The starting design is a nanobody that sits against a helical surface of a ferredoxin from Oxalobacteraceae, with CDR2 supplying most of the interface and CDR1, CDR3 and the framework adding to it. All structures and binding outcomes described here are computational estimates, and none has been measured.

The target sequence, which may be one domain of the protein, is: MQATQLRDRFNQVEQCIDNAAQMCEMSSDVPDRLRTCLTELEQESDHAIQAAEQGQAQEQIRQCVSKLEKIGDRAMQACSQSDYIDVQLQNAVRQARKAISSLKQQLH

The starting nanobody is: QLQLVESGGGLVQAGGSMRLSCAASRNIPLFNPGWHRQAPGKQRELVAKIRNKYIFYADSVKGRFTISRDNTKNTVYLQMNSLKVEDTAVYYCAARPGSIAPTYWGQGTQVTVSS

Predicted starting complex, target first:
């Protein structure tokens, strides 16, 4: 993957995570597990972007994205285990997970 | 079209302080404003970024640099204290004009730290 394409994909992932985090902040009935997952996604996306910008090896970048994927999976589980989560928030979490998965596939 | 303009760079002695400013060309909310830097012969790296409830700092600048913003002026600042020679770089401002918009970059401002 070219460096420009990688940067564009990380920007897309960051945008999806930010949208989900903002939706979470506007919602009044969000499980603590989901709030924690979104905070972790924000932190790990910053670490992943830093690793990519510092030119770390492809394997290091894949490990960062794999960590994002695991956190995204936990966020999706938190959504599926609660009946009352706003549909817009659920959709935002799903889009973030989808963006991470797409990025992971492009790193192979 | 959003334009970001950095200012405040220049020459400073090691141990000194400097404040960078990044002004947006339009009065619109900025998402995830941050500072990146590129030292000679190195790739660009993230220095600091403001997110919704979280401020990120690179380990190399924690405790020395402070990012802040003034939403009324659509301006982002980087206060750099206890500067080291290794902080010498071109510093770039980055931000998005919306949560789903692409990232826009400034042209950069040179910071040179002399021993």
């Amino acid at each position: 993957m070219q460096a420009t394409q990688l940067r564009d994909r990380f920007n897309q992932v960051e945008q999806c995570i930010d949208n989900a985090a903002q939706m979470c902040e506007m919602s009044s009935d969000v499980p603590d597990r989901l709030r924690t997952c979104l905070t972790e996604l924000e932190q790990e996306s910053d670490h992943a972007i830093q690793a990519a910008e510092q030119g770390q090896a492809q394997e290091q970048i894949r490990q960062c994205v794999s960590k994002l994927e695991k956190i995204g999976d936990r966020a999706m589980q938190a959504c599926s285990q609660s009946d009352y989560i706003d549909v817009q928030l659920q959709n935002a979490v799903r889009q973030a997970r989808k963006a991470i998965s797409s990025l992971k596939q492009q790193l192979h | 079209q959003l334009q970001l303009v950095e200012s405040g760079g220049g020459l400073v002695q090691a141990g000194g302080s400097m404040r960078l400013s990044c002004a947006a060309s339009r009065n619109i909310p900025l998402f995830n404003p941050g500072w990146h830097r590129q030292a000679p012969g190195k790739q660009r790296e993230l220095v600091a970024k403001i997110r919704n409830k979280y401020i990120f700092y690179a380990d190399s600048v924690k405790g020395r640099f402070t990012i802040s913003r003034d939403n009324t002026k659509n301006t982002v600042y980087l206060q750099m204290n206890s500067l080291k020679v290794e902080d010498t770089a071109v510093y770039y401002c980055a931000a998005r004009p919306g949560s789903i918009a692409p990232t826009y970059w400034g042209q950069g401002t040179q910071v040179t730290v002399s021993s």

Residues are numbered sequentially along each chain, without an antibody numbering scheme. The site is largely acidic, and the binder's K49, R51, K53 and R96 form salt bridges across the target's E14, D18, E25 and D46. Nearby, binder F31, Y54 and F56 lie against target Q22, Q43 and Q50, respectively. Every substitution below is in the binder, and each mutant is built on and compared with the incumbent, the best design up to that point.

The first mutant is K49Q/R51K, in CDR2. K49 forms salt bridges with target E14 and D46, while R51 bridges those same acids and D18. The mutant ranks worse than the start and cannot be placed on the target with confidence. Glutamine removes a charge and lysine changes how one is presented, so either could be responsible.

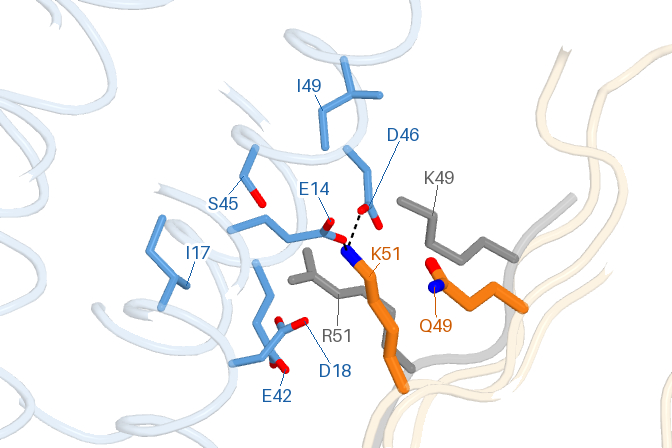
K49Q/R51K is shown with the old side chains in gray, the new ones in orange and target residues, including E14, D18 and D46, in blue. In every panel, a dashed line is a polar contact in that particular model; some don't hold up in repeat predictions, and the text doesn't count them.

R51Y changes only the arginine, which, besides its salt bridges, lies against target E42 and hydrogen-bonds to S45. This also ranks worse. No reliable binding mode emerges, plausibly because a neutral ring cannot replace a guanidinium group, which spreads positive charge and hydrogen-bond donors among neighbouring carboxylates.

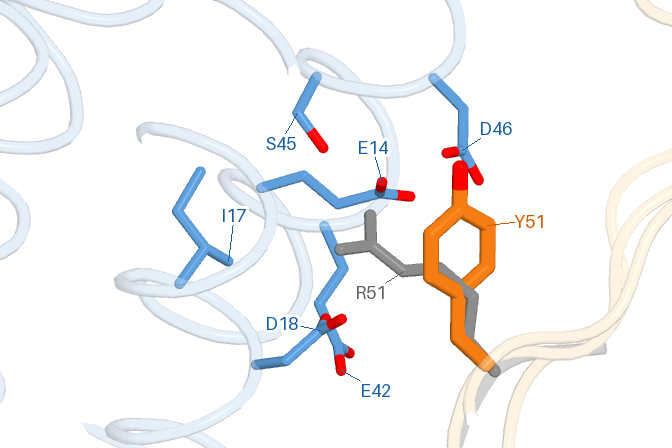
R51Y is laid onto the earlier design's pose, beside target E14, D18, E42 and D46.

R51L puts a branched hydrocarbon among the same target acids, and the result ranks worse than the incumbent. Its placement is uncertain, but leucine offers no hydrogen bonds from its side chain and would probably shield the carboxylates from water without compensating them.

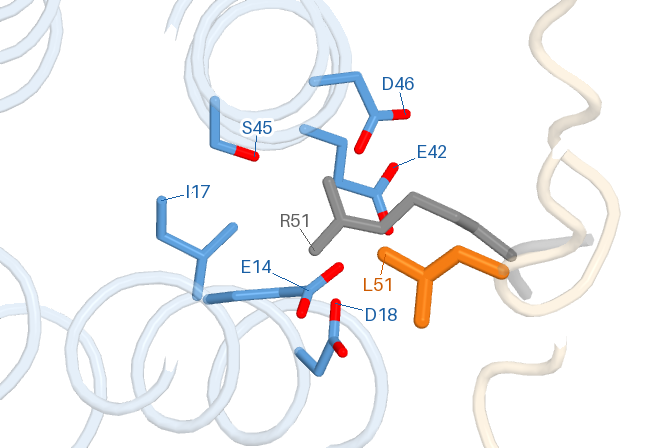
R51L is superimposed on the earlier design's pose, with target E14, D18, S45 and D46.

K49A trims the lysine that pairs with target E14 and D46 to a methyl group. The mutant ranks worse, with no dependable pose. Alanine has neither the reach nor the charge for those salt bridges, and their loss is the likely cost.

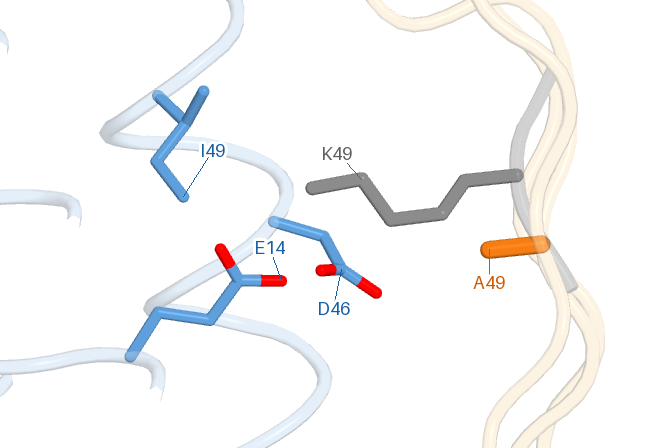
K49A is shown with target E14, D46 and I49.

N52K/R96K alters two loops: in CDR2, N52 rests against target E25, and in CDR3, R96 lies on target Q15 and pairs with D18. Together the substitutions rank worse. The modelled complex is too uncertain to assign a cause, although added positive charge evidently does not guarantee a better match to this acidic surface.

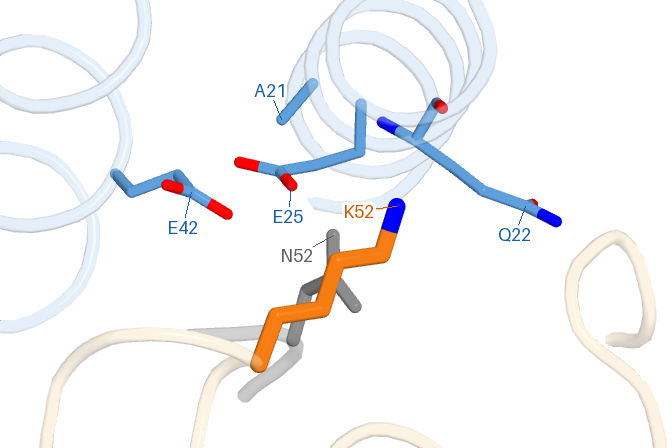
N52K is shown near target A21, Q22, E25 and E42.

With K49T, a short polar residue replaces the lysine bridging target E14 and D46. It too ranks worse, and its position on the target is unresolved. A hydroxyl apparently does not make up for the missing amine, consistent with a need for a long, positive side chain here.

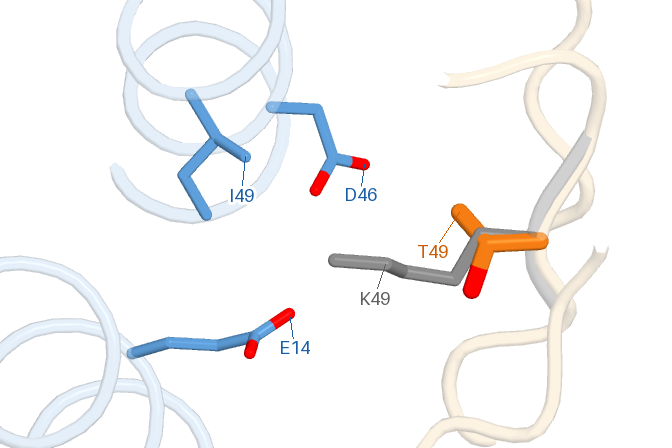
K49T is laid onto the earlier design's pose, next to target E14, D46 and I49.

K53V/Y54L makes adjacent CDR2 residues aliphatic, where K53 forms a salt bridge with target E25 and Y54 leans on target Q43. The pair ranks worse, leaving the start as the incumbent. No trustworthy pose is obtained; losing the salt bridge may matter, but its effect cannot be separated from that of losing the ring.

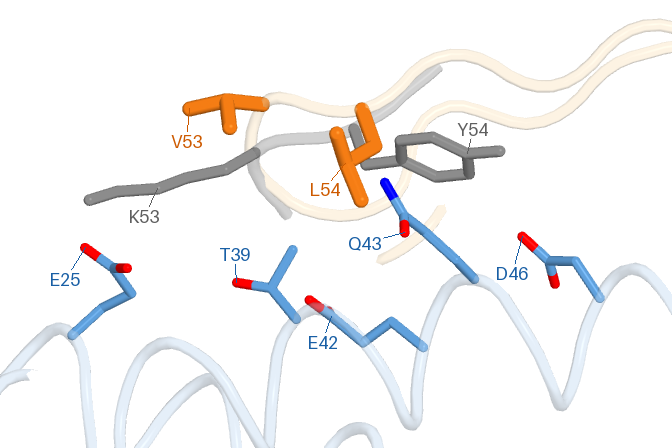
K53V/Y54L is shown with target E25, E42, Q43 and D46.

A58N lengthens a CDR2 alanine that only grazes target Q50. This mutant ranks better. The asparagine hydrogen-bonds to Q50, although binder R96 no longer lies against target Q15. Amides can both donate and accept hydrogen bonds, so the added reach to a glutamine is a reasonable explanation. A58N is carried forward.

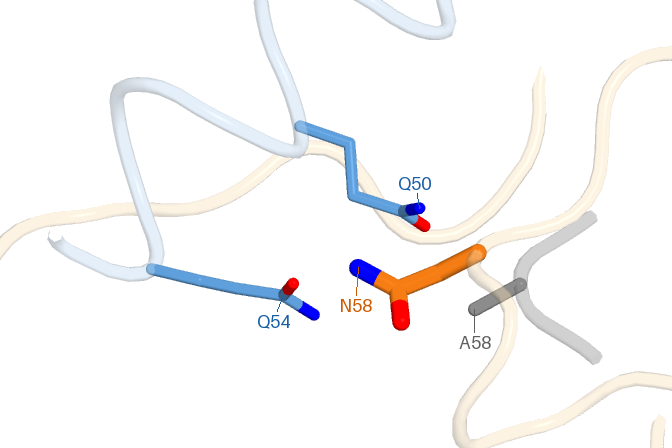
A58N is shown beside target Q50 and Q54.

F56Y adds a hydroxyl to the CDR2 ring that rests on target D46 and Q50. Against the new incumbent it ranks worse. There is no reliable pose to show why, though the hydroxyl may be hard to accommodate at the tip of a rigid ring.

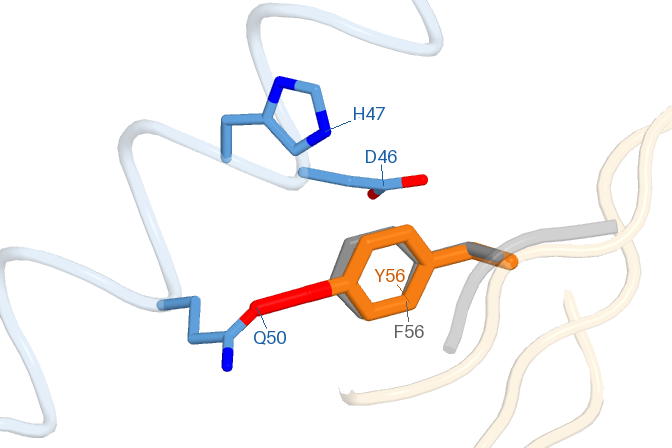
F56Y is shown with target D46, H47 and Q50.

R51N shortens and neutralizes the arginine, which in this incumbent bridges target E14, D18, E42 and D46. The mutant ranks far worse and has no well-defined placement. Polarity alone seems insufficient, since a short amide cannot span these acids as arginine does.

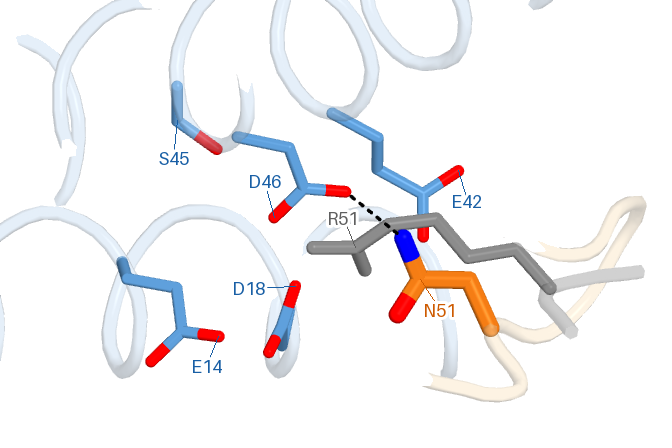
R51N is shown among target E14, D18, E42, S45 and D46.

Y54N exchanges the ring lying on target Q43 for a small amide. The ranking is essentially unchanged, and the incumbent stays. N54 hydrogen-bonds to target E42 and Q43, binder N52 shifts its hydrogen bond from target E25 to E42, and binder R51 gains one to the backbone of target E14. These polar contacts may roughly offset the lost packing.

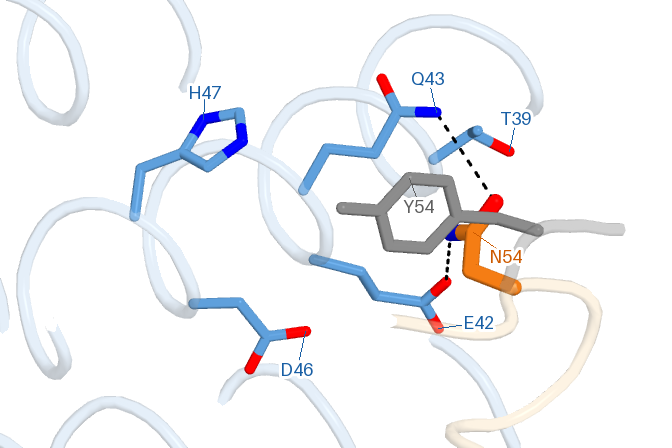
Y54N is shown near target T39, E42, Q43 and D46.

In CDR3, S99A removes the hydroxyl from a serine that sits against target Q22. The substitution ranks better and joins A58N in the incumbent. A99 nestles against target D18 and N19, and binder I100 comes to rest on target Q15, while binder R51 loses its salt bridge to target E14. A small nonpolar residue probably lets the loop settle more closely on the helix.

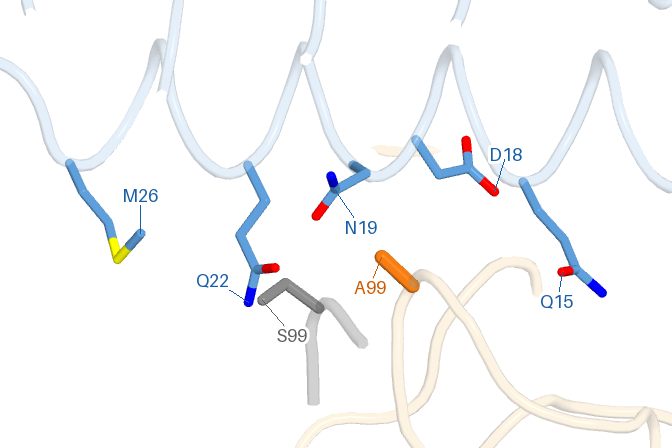
S99A is shown with target Q15, D18, N19 and Q22.

R51K now appears on its own. Here the arginine bridges target D18 and D46 and hydrogen-bonds to S45 and the backbone of E42. The mutant ranks far worse. Yet lysine keeps those interactions and adds a salt bridge to target E14, so the local contacts do not explain the result. Elsewhere, binder N32, A99 and I100 lose contacts with target E14, D18 and Q15, respectively, which hints that arginine's shape helps position the other loops.

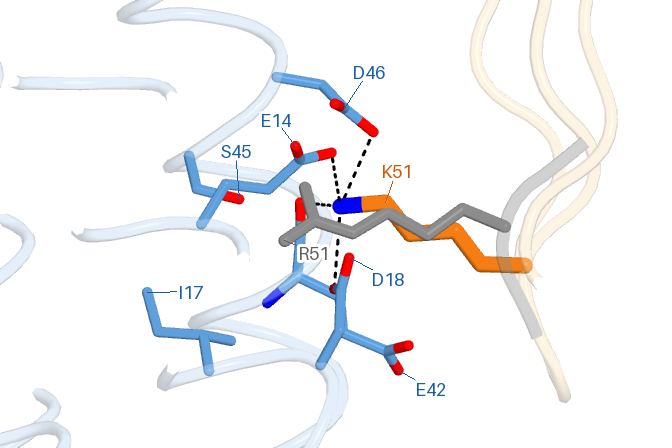
R51K is shown among target E14, D18, E42, S45 and D46.

N52P/G98Y changes a CDR2 asparagine that now only skims target A21, E25 and E42, and a CDR3 glycine with no consistent target contact. This combination ranks better, and both substitutions are kept. Direct contact remains marginal, with P52 near target E42 and Y98 near target Q22. Elsewhere, binder F31 gains packing against target D18, and the binder's framework Q43 and R44 gain hydrogen bonds to target E53 and R7, respectively. Hydrogen bonds are lost from binder N32 to target E14 and D18, and from binder R51 to the backbone of target E42. Adding proline and removing glycine both restrict a backbone, so the benefit may lie in loop shape, but neither can be credited alone.

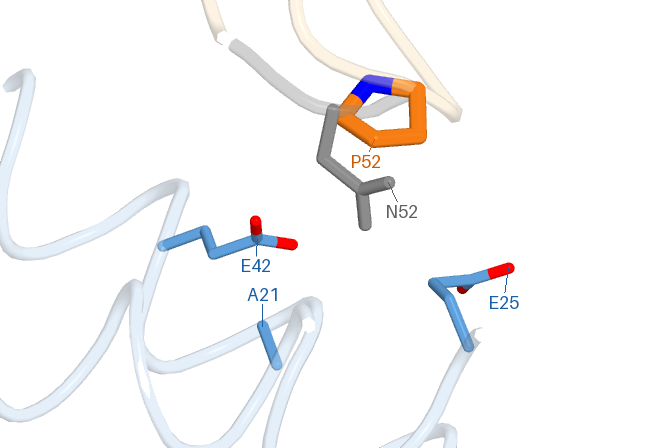
N52P is shown beside target A21, E25 and E42.

F31Q places an amide where a CDR1 ring covers target D18 and Q22. It ranks far worse than the incumbent. Q31 merely brushes Q22, and although binder N32 regains its hydrogen bond to D18, binder K53 loses its bridge to target E25 and binder A99 its packing on D18. The broad phenyl face probably provides a support that a flexible polar chain cannot.

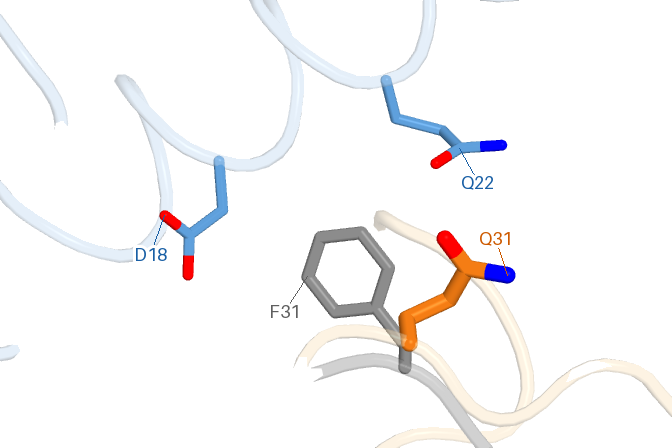
F31Q is shown with target D18 and Q22.

F56K replaces the ring on target D46 and Q50 with a long, charged chain. The two designs rank about level, so phenylalanine is retained. Lysine still lies along D46 and hydrogen-bonds to Q50, while the backbone of binder D59 loses its own bond to Q50. Aromaticity thus seems dispensable here, and a flexible chain may adjust where tyrosine cannot.

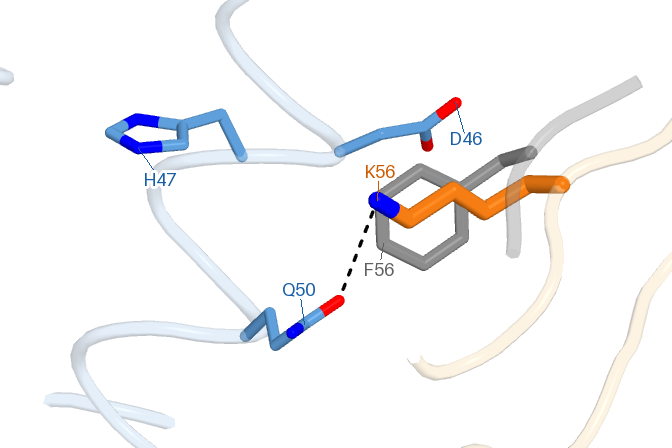
F56K is shown beside target D46, H47 and Q50.

N58F revisits the asparagine introduced earlier, which by now makes only glancing contact with target Q50 and Q54. Phenylalanine ranks worse, even though it packs against both glutamines. More contact is not necessarily better, and the ring may cover polar groups that are better served by water or another amide.

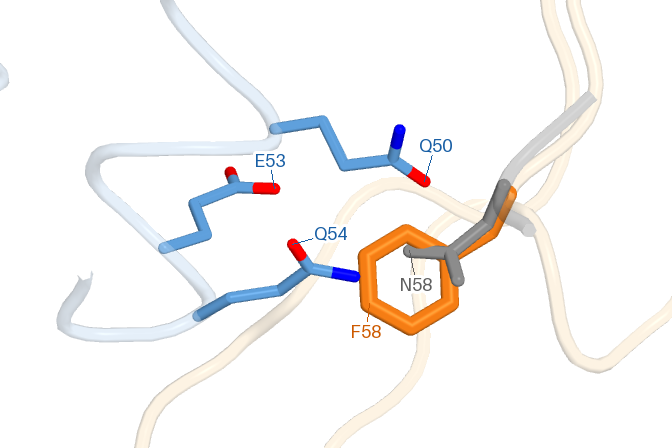
N58F is shown with target Q50, E53 and Q54.

Y54W/Y57N replaces two CDR2 tyrosines. Y54 now lies on target E42 and Q43, hydrogen-bonding to their backbone and to D46, whereas Y57 scarcely reaches target Q50. The mutant ranks far worse. W54 rests against target Q43 and D46 without those hydrogen bonds, and N57 makes no lasting contact. The lost bonds may be responsible, but so may a change in loop support at position 57.

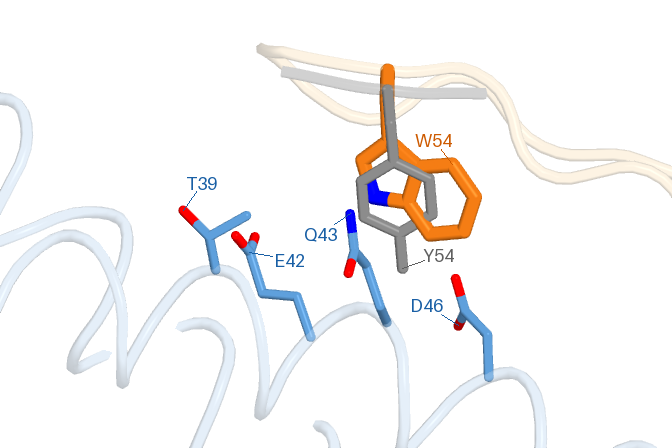
Y54W is shown near target T39, E42, Q43 and D46.

The best design overall is N52P/A58N/G98Y/S99A, which ranks far better than the start and has a confidently predicted interface.

Its sequence is: QLQLVESGGGLVQAGGSMRLSCAASRNIPLFNPGWHRQAPGKQRELVAKIRPKYIFYNDSVKGRFTISRDNTKNTVYLQMNSLKVEDTAVYYCAARPYAIAPTYWGQGTQVTVSS

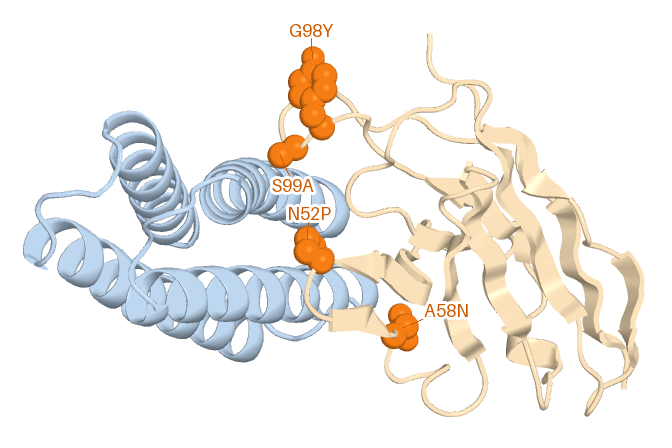
The whole final complex is shown with the target in pale blue, the binder in pale orange and the side chains that differ from the start as orange spheres.

For this target, the predictions favor long, positive side chains directed at the acidic patch of E14, D18, E42 and D46. Binder position 51 calls specifically for arginine, since even lysine ranks far worse, and position 49 prefers lysine to the short neutral residues tried. Binder K53 and R96 add salt bridges to target E25 and D18, although neither is tested alone.

Around this charged centre, the favored binder has phenylalanine at 31 and a small alanine at 99 against target D18 and Q22, and asparagine at 58 near target Q50. Proline at 52 and tyrosine at 98 are supported only as a pair, and framework contacts with target R7 and E53 extend the modelled interface. Binder Y54 and F56 allow some latitude, accepting asparagine and lysine, respectively, with little change in rank. The predictions argue against replacing R51, neutralizing K49, trading the ring at 31 for an amide, or placing tyrosine at 56 or phenylalanine at 58.